Nanobody Substitutions at a Helical Face of a Lysobacter Hpt Domain Protein

The surface covered by the nanobody (VHH) is a largely helical face of an Hpt domain protein from Lysobacter, where exposed hydrophobic side chains lie beside aspartates and arginines. All structures and outcomes described here are computed, with each design assessed at its modelled interface, and none is measured.

Target sequence: MKTPGFEPLSRLLRGDAARVRRVLEVFARCTGEDLQQLDRAWASRDWATIGALTHKMKSGCLQIGETSAAEGLASIEREVSAGSADDTLGRIFATTRDELDGVMMRVIAYLAYPDEAGEA

Starting nanobody: QVQLQESGGGLVQAGGSLRLSCAASGSIKYIVAMGWYRQAPGKLRELVAAISDYGRSIYADSVKGRFTISRDNAKNTVYLQMNSLKAEDTAVYYCNAAPNYSRSGDQYWGQGTQVTVSS

A model of the two together, with the target as the first chain:
Amino acid sequence: MKTPGFEPLSRLLRGDAARVRRVLEVFARCTGEDLQQLDRAWASRDWATIGALTHKMKSGCLQIGETSAAEGLASIEREVSAGSADDTLGRIFATTRDELDGVMMRVIAYLAYPDEAGEA
Amino acid sequence: QVQLQESGGGLVQAGGSLRLSCAASGSIKYIVAMGWYRQAPGKLRELVAAISDYGRSIYADSVKGRFTISRDNAKNTVYLQMNSLKAEDTAVYYCNAAPNYSRSGDQYWGQGTQVTVSS
């Protein structure tokens, strides 16, 4: 009751809090690593790596119901595939990266709460 | 290991202000977020505010507009400025640090500092 957020994921998992927690733990581990690599790839203009990471992270965001972040990742992937390295890509990246930081913070806050037994 | 030391709690009248500090030491380079949680007697611990190493802050709805979290230039200390305090803000406030989960799944906690808001 004091662990708000991720309602679409919770609904998909039929309110099984233990499964929700396990999915978010895997997401945090994988996406935490991917974000560090993404930031390095952005700094070095490594478009191939940016494309691969945004594709991978899009799937994770969809799995936990973060559709807005997934849409941002898809936009970055599309612009990189098209060879569009302009101001528009820069703005999309900055907006999406900030949104992903918010996702990670909400996951971290969810995981800080005590684990509740899965009674669902 | 990361060690967190809170300070700045105390007794204050409703409408008053306090500033909490939390200094981190140890293996701090892998910490991606720091923040404050609170626990009132008989209640579950709840998020108050957190700030990421990227610079984003999040707040519980009950404190938005009244509390501000910030991080100093050394990146080892976070602050919680608490304004317009209310009786329902009375709790033990715990500093929290979260690692990059690819490295560690453990979140770290301070020992807590008491904030008491009198009417």
């Amino acid at each position: 009751m004091k662990t708000p957020g991720f309602e679409p994921l919770s609904r998909l998992l039929r309110g099984d809090a233990a499964r929700v927690r396990r999915v978010l733990e895997v997401f945090a581990r994988c996406t935490g690593e991917d974000l560090q690599q993404l930031d390095r790839a952005w700094a070095s203009r490594d478009w191939a790596t940016i494309g691969a990471l945004t594709h991978k992270m899009k799937s994770g965001c969809l799995q936990i119901g973060e559709t807005s972040a997934a849409e941002g990742l898809a936009s970055i992937e599309r612009e990189v595939s098209a060879g569009s390295a302009d101001d528009t890509l820069g703005r999309i990246f900055a907006t999406t990266r900030d949104e992903l930081d918010g996702v990670m913070m909400r996951v971290i806050a969810y995981l800080a709460y005590p684990d509740e037994a899965g009674e669902a | 290991q990361v060690q967190l030391q809170e300070s700045g709690g105390g007794l204050v009248q409703a409408g008053g202000s306090l500033r909490l500090s939390c200094a981190a030491s140890g293996s701090i380079k892998y910490i991606v977020a720091m923040g404050w949680y609170r626990q009132a007697p008989g209640k579950l611990r709840e998020l108050v505010a957190a700030i990421s190493d990227y610079g984003r802050s999040i707040y519980a709805d009950s404190v938005k507009g009244r509390f501000t979290i910030s991080r100093d230039n050394a990146k080892n200390t976070v602050y919680l400025q608490m304004n317009s305090l209310k009786a329902e803000d009375t709790a033990v406030y715990y500093c929290n640090a979260a690692p990059n989960y690819s490295r560690s799944g453990d979140q770290y906690w301070g020992q807590g500092t008491q904030v008491t808001v009198s009417s």

Numbering runs sequentially along each chain and follows no antibody scheme. Initially, the binder's CDR2 lies over target residues R97, D98, D101 and M105, its CDR3 reaches A28, Q36, I108 and L111, and its framework meets A112 and Y113. Every substitution is made in the binder, on the current lead, which at first is the starting design.

Trial 1. The first variant is R56→Y + S102→P. In CDR2, R56 forms a salt bridge and a backbone hydrogen bond with target D98 and rests on D101, G102 and M105, while S102 in CDR3 only grazes target R29 and E33. The pair is predicted to be severely damaging. No reliable pose emerges, so new contacts cannot be described or the effect assigned to either substitution.

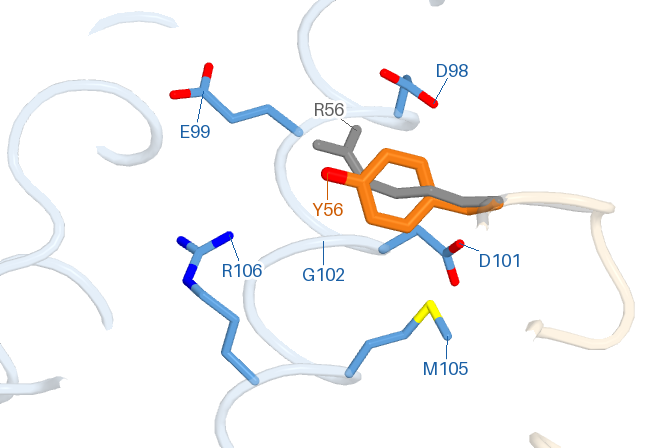
R56→Y is laid onto the earlier pose near target D98, D101 and M105, with the old side chain gray, the new one orange and target residues blue. The close-ups each come from a single predicted structure, whose polar contacts are dashed; some don't hold up in repeat predictions, and the text doesn't count them.

Trial 2. In A33→S + Y54→R, the CDR1 alanine lightly brushes target I108, and the CDR2 tyrosine lies against target R97 and D101. The variant outperforms the starting design in silico and becomes the current lead. S33 makes only faint contact with target M105 and I108, whereas R54 keeps the tyrosine's packing and adds salt bridges to target D39 and D101. These charge pairs plausibly outweigh repulsion from R97, although neither substitution is tested alone.

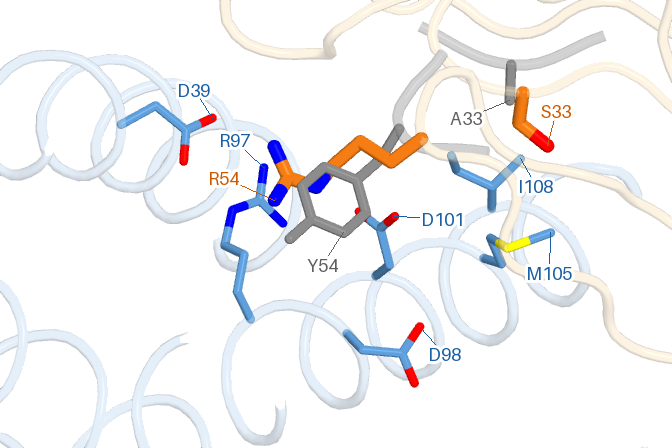
Y54→R + A33→S is shown with target D39, R97, D101, M105 and I108.

Trial 3. V32→I + R54→H alters a CDR1 valine at the edge of target I108 and the arginine that bridges target D39 and D101. A weaker binder is expected. I32 now packs against I108, but H54 forms neither salt bridge and scarcely reaches R97 or D101. Histidine is shorter and mostly uncharged, which may cost more than the added packing returns.

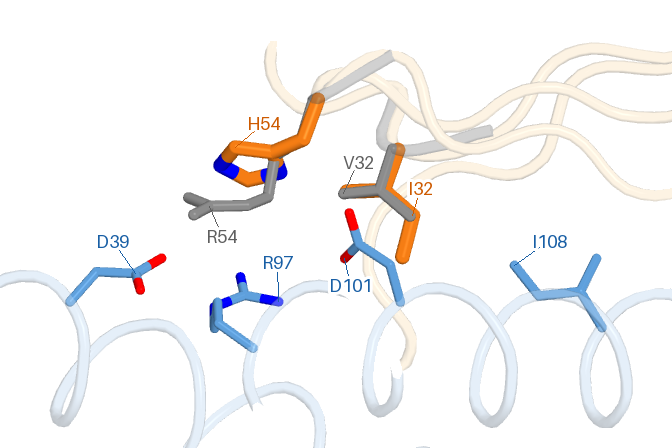
R54→H + V32→I is shown with target D39, R97, D101 and I108.

Trial 4. S102→R replaces a serine that, in the current lead, rests against target E33. The variant is predicted to bind more weakly. Although arginine could in principle pair with that glutamate, it loses the contact and merely skims target R29, suggesting that a long side chain is poorly placed here.

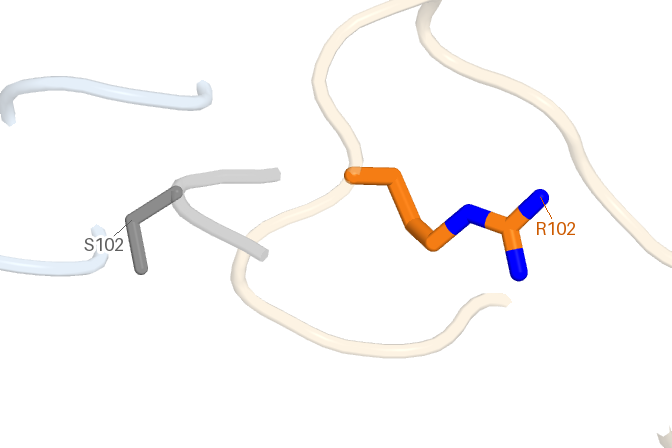
S102→R is shown with the old binder laid onto the new pose, and no target residue is near enough to be drawn.

Trial 5. S102→L puts a hydrophobic residue in place of the same serine beside target E33. It underperforms the current lead in silico. Leucine also gives up E33 for a marginal contact with target R29. Since charged and nonpolar replacements behave alike, the compactness of serine may be what suits this position.

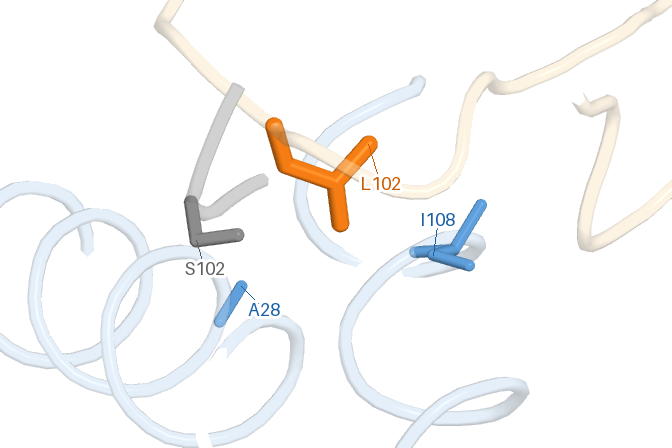
S102→L is shown with target A28 and I108, the old binder laid onto the new pose.

Trial 6. Y101→L removes a CDR3 ring that lies against target A28 and L111. The substitution is predicted to destabilize the complex. Leucine retains A28 but no longer packs against L111, so hydrophobicity alone appears insufficient and a broader side chain may be needed.

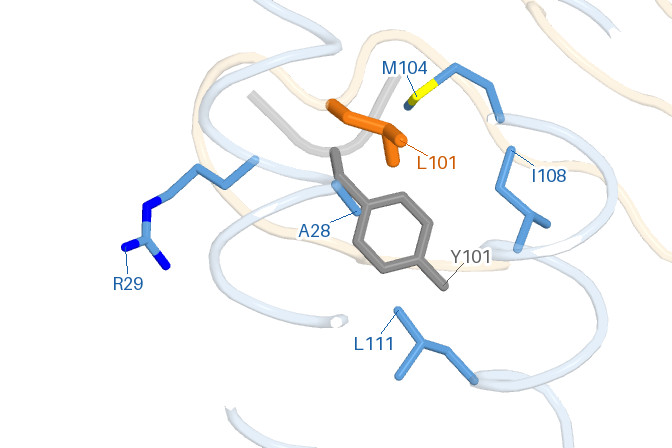
Y101→L is shown with target A28, R29, M104, I108 and L111.

Trial 7. R56→W + Q107→L changes the arginine paired with target D98 and a CDR3 glutamine that hydrogen-bonds to the backbone of target I108 and contacts A112. The variant is expected to be a much weaker binder. W56 lies on target D98, D101 and G102, and L107 keeps A112, but both lose their polar bonds. Binder R54 also parts from target D39. This trial alone cannot separate the two substitutions.

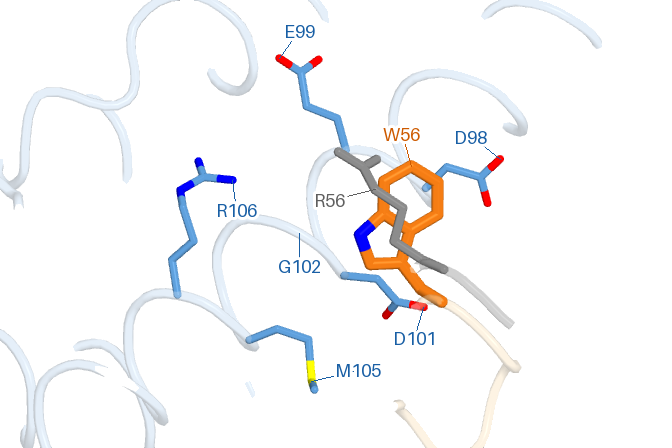
R56→W is shown with target D98, D101, G102, M105 and R106.

Trial 8. R56→W is now made alone, again replacing the arginine that spans target D98, D101, G102 and M105. It is predicted to be highly damaging, enough to account for the preceding result. The indole contacts the last three but leaves D98. Further away, binder R54, Y101 and S102 lose target D39, A28 and E33, respectively. This spread of losses suggests that a bulky ring shifts the binder on the helix.

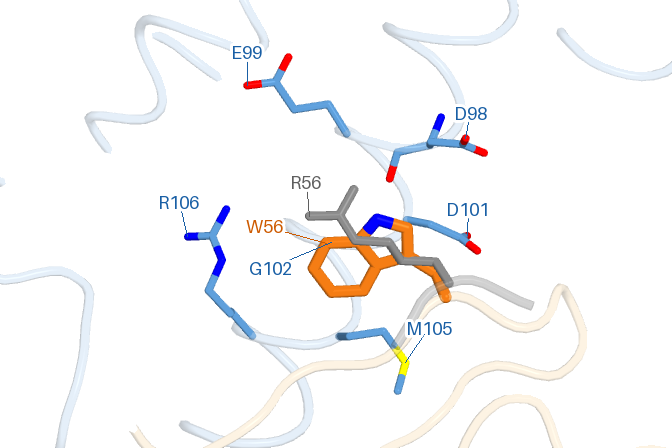
The lone R56→W substitution is shown with target D98, D101, G102 and M105.

Trial 9. I58→P affects a CDR2 isoleucine lying across target M105 and R106. Binding is predicted to be far weaker. Proline keeps only M105, and CDR3 rearranges, with binder Y101 leaving target A28 for D101 and M104. Proline has less reach and no backbone amide hydrogen, so it may both reduce packing and distort the strand.

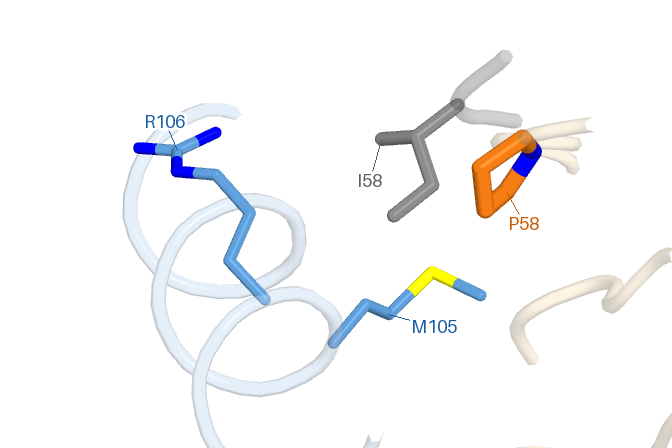
I58→P is shown with target M105 and R106.

Trial 10. S33→D introduces a charge where the serine sits in faint contact with target M105 and I108. The variant underperforms by a wide margin in silico, and no dependable pose is found. One possible reason is the cost of removing water from a carboxylate beside two hydrophobic side chains.

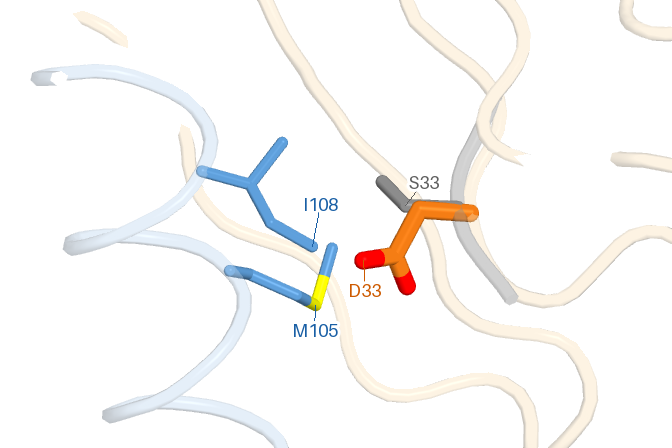
S33→D is laid onto the earlier pose beside target M105 and I108.

Trial 11. V32→F + S52→K enlarges both the valine near target I108 and a CDR2 serine that hydrogen-bonds to target D101 and contacts M105. The pair is predicted to destabilize the complex greatly. F32 nevertheless packs against target M104, M105 and I108, and K52 forms a salt bridge with D101. However, binder R54 loses target D39 and R97, so the added bulk at either site may displace CDR2.

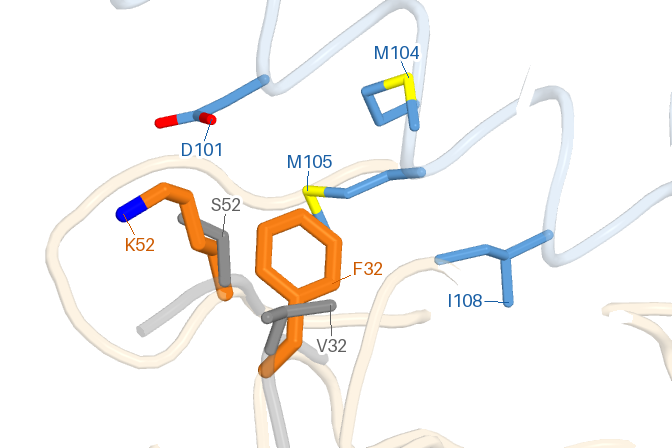
S52→K + V32→F is shown with target D101, M104, M105 and I108.

Trial 12. In I58→T + S102→D, the outgoing isoleucine contacts target M105 and R106, and the serine contacts target E33. The variant is expected to bind more weakly than the current lead. T58 hardly reaches M105, binder R56 also loses that methionine, and D102 has no stable partner. Thinner coverage of M105 and repulsion from E33 are both plausible causes.

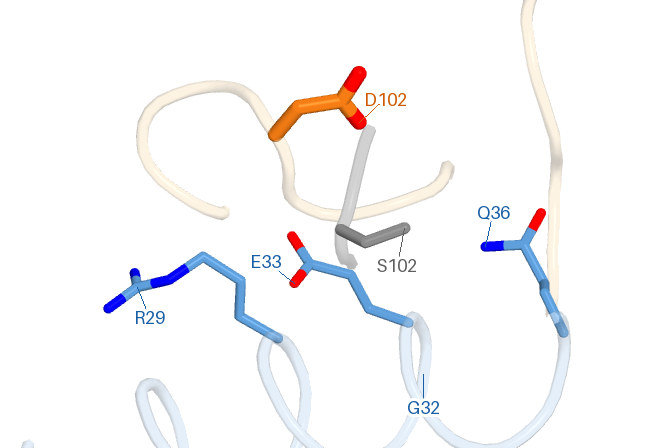
S102→D is shown with target R29, G32, E33 and Q36.

Trial 13. Y101→W exchanges the tyrosine on target A28 and L111 for a larger aromatic residue. The substitution is predicted to be advantageous and is carried forward. Tryptophan occupies a different site, against target M104, M105 and I108, while binder Y37 gains target A109. Some contacts lapse, including those of binder R54 with target D101 and binder S102 with target E33. Covering the hydrophobic cluster with a broad ring probably more than compensates.

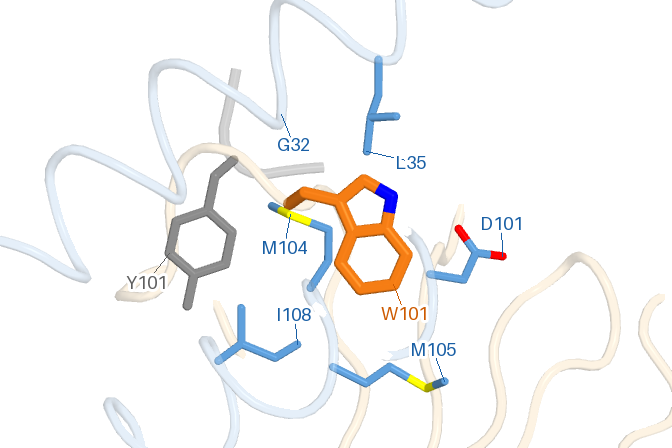
Y101→W is shown with target G32, L35, M104, M105 and I108, the old binder laid onto the new pose.

Trial 14. Q107→L is made alone, at a glutamine that now only brushes target I108 and A112. It is predicted to be tolerated, with essentially no change, and is not retained. Leucine packs against I108, but binder S104 loses target L111, and the two effects may cancel.

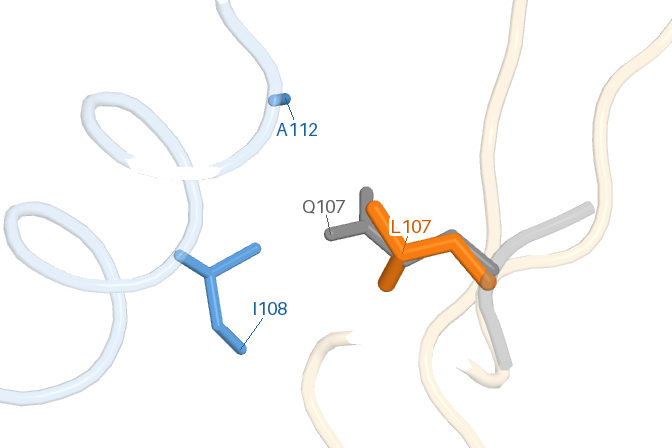
Q107→L is shown with target I108 and A112.

Trial 15. I51→V + S52→Q changes adjacent CDR2 residues. The isoleucine is marginal to target M105, and the serine contacts that methionine and hydrogen-bonds to target D101. A far weaker binder is expected. V51 remains peripheral, whereas Q52 keeps the packing but loses the hydrogen bond, and binder Y37 and L47 both leave target A109. Together with trial 11, this suggests limited room at position 52, though neither trial isolates it.

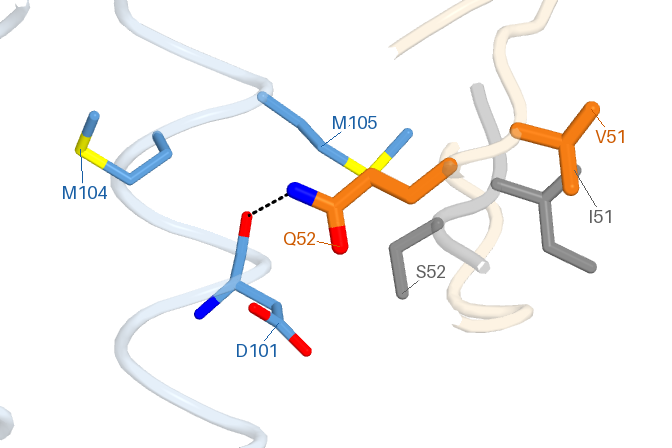
S52→Q + I51→V is shown with target D101, M104 and M105.

Trial 16. R54→F + I58→L replaces an arginine now resting on target R97 and the isoleucine on target M105 and R106. The pair is predicted to be strongly damaging. F54 packs against R97 and D101, while L58 keeps M105 but loses R106. Removing a positive charge near the target's aspartates, or altering the branching at position 58, could matter, but the modest contact changes do not explain so large an effect.

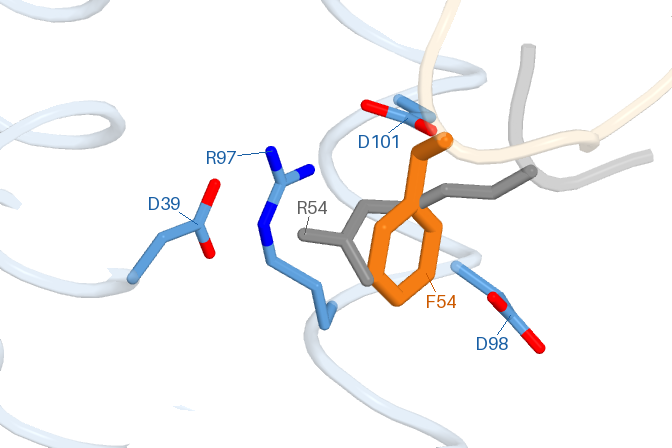
R54→F is shown with target D39, R97, D98 and D101.

Trial 17. R56→I + A98→L replaces the arginine that pairs with target D98, close to the like-charged R106, and a CDR3 alanine that just reaches target I108. The variant is predicted to bind more tightly and becomes the current lead. I56 preserves packing on target D98, D101 and M105, and L98 packs against I108. Binder R54 takes over the salt bridge to D98 and hydrogen-bonds to the backbone of target R97. Better hydrophobic contact and relief of repulsion may both contribute, but their shares are unresolved.

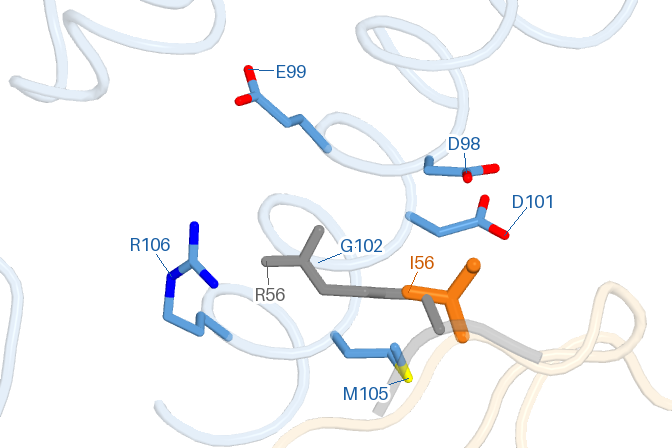
R56→I is shown with target D98, D101, G102, M105 and R106.

The best design overall comes from trial 17 and carries A33→S + Y54→R + R56→I + A98→L + Y101→W. Its interface is modelled with confidence, and it is expected to be a much stronger binder than the starting nanobody.

Final sequence: QVQLQESGGGLVQAGGSLRLSCAASGSIKYIVSMGWYRQAPGKLRELVAAISDRGISIYADSVKGRFTISRDNAKNTVYLQMNSLKAEDTAVYYCNALPNWSRSGDQYWGQGTQVTVSS

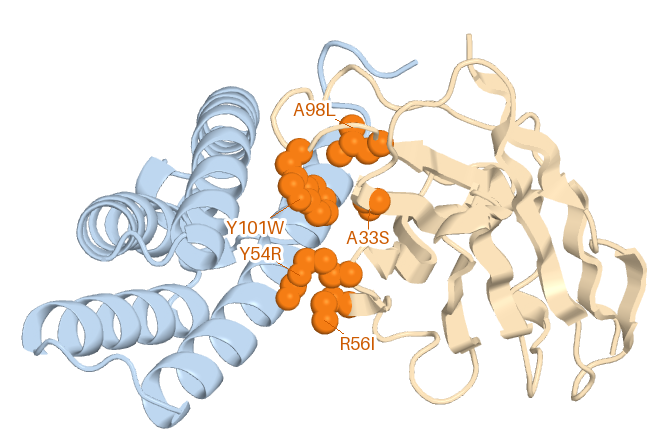
The final complex is shown with the target pale blue, the binder pale orange and the side chains that differ from the start as orange spheres.

The predictions favor a binder that covers the target's hydrophobic M104, M105 and I108 while complementing the neighboring D98 and D101. The hydrophobic area is served by a large aromatic residue at binder position 101, leucine at 98 and isoleucines at 56 and 58. The acidic area is served by arginine at binder position 54, which bridges both aspartates, and a small hydrogen-bonding serine at 52. Framework residues Y37, L44, L47 and W109, never varied here, complete the interface around target A109, A112 and Y113.

The predictions disfavor aspartate at binder position 33, tryptophan at 56, proline at 58, leucine at 101, and arginine or leucine at 102. Less certainly, because the evidence comes from paired substitutions, they also disfavor enlarging residue 52 or replacing the arginine at 54.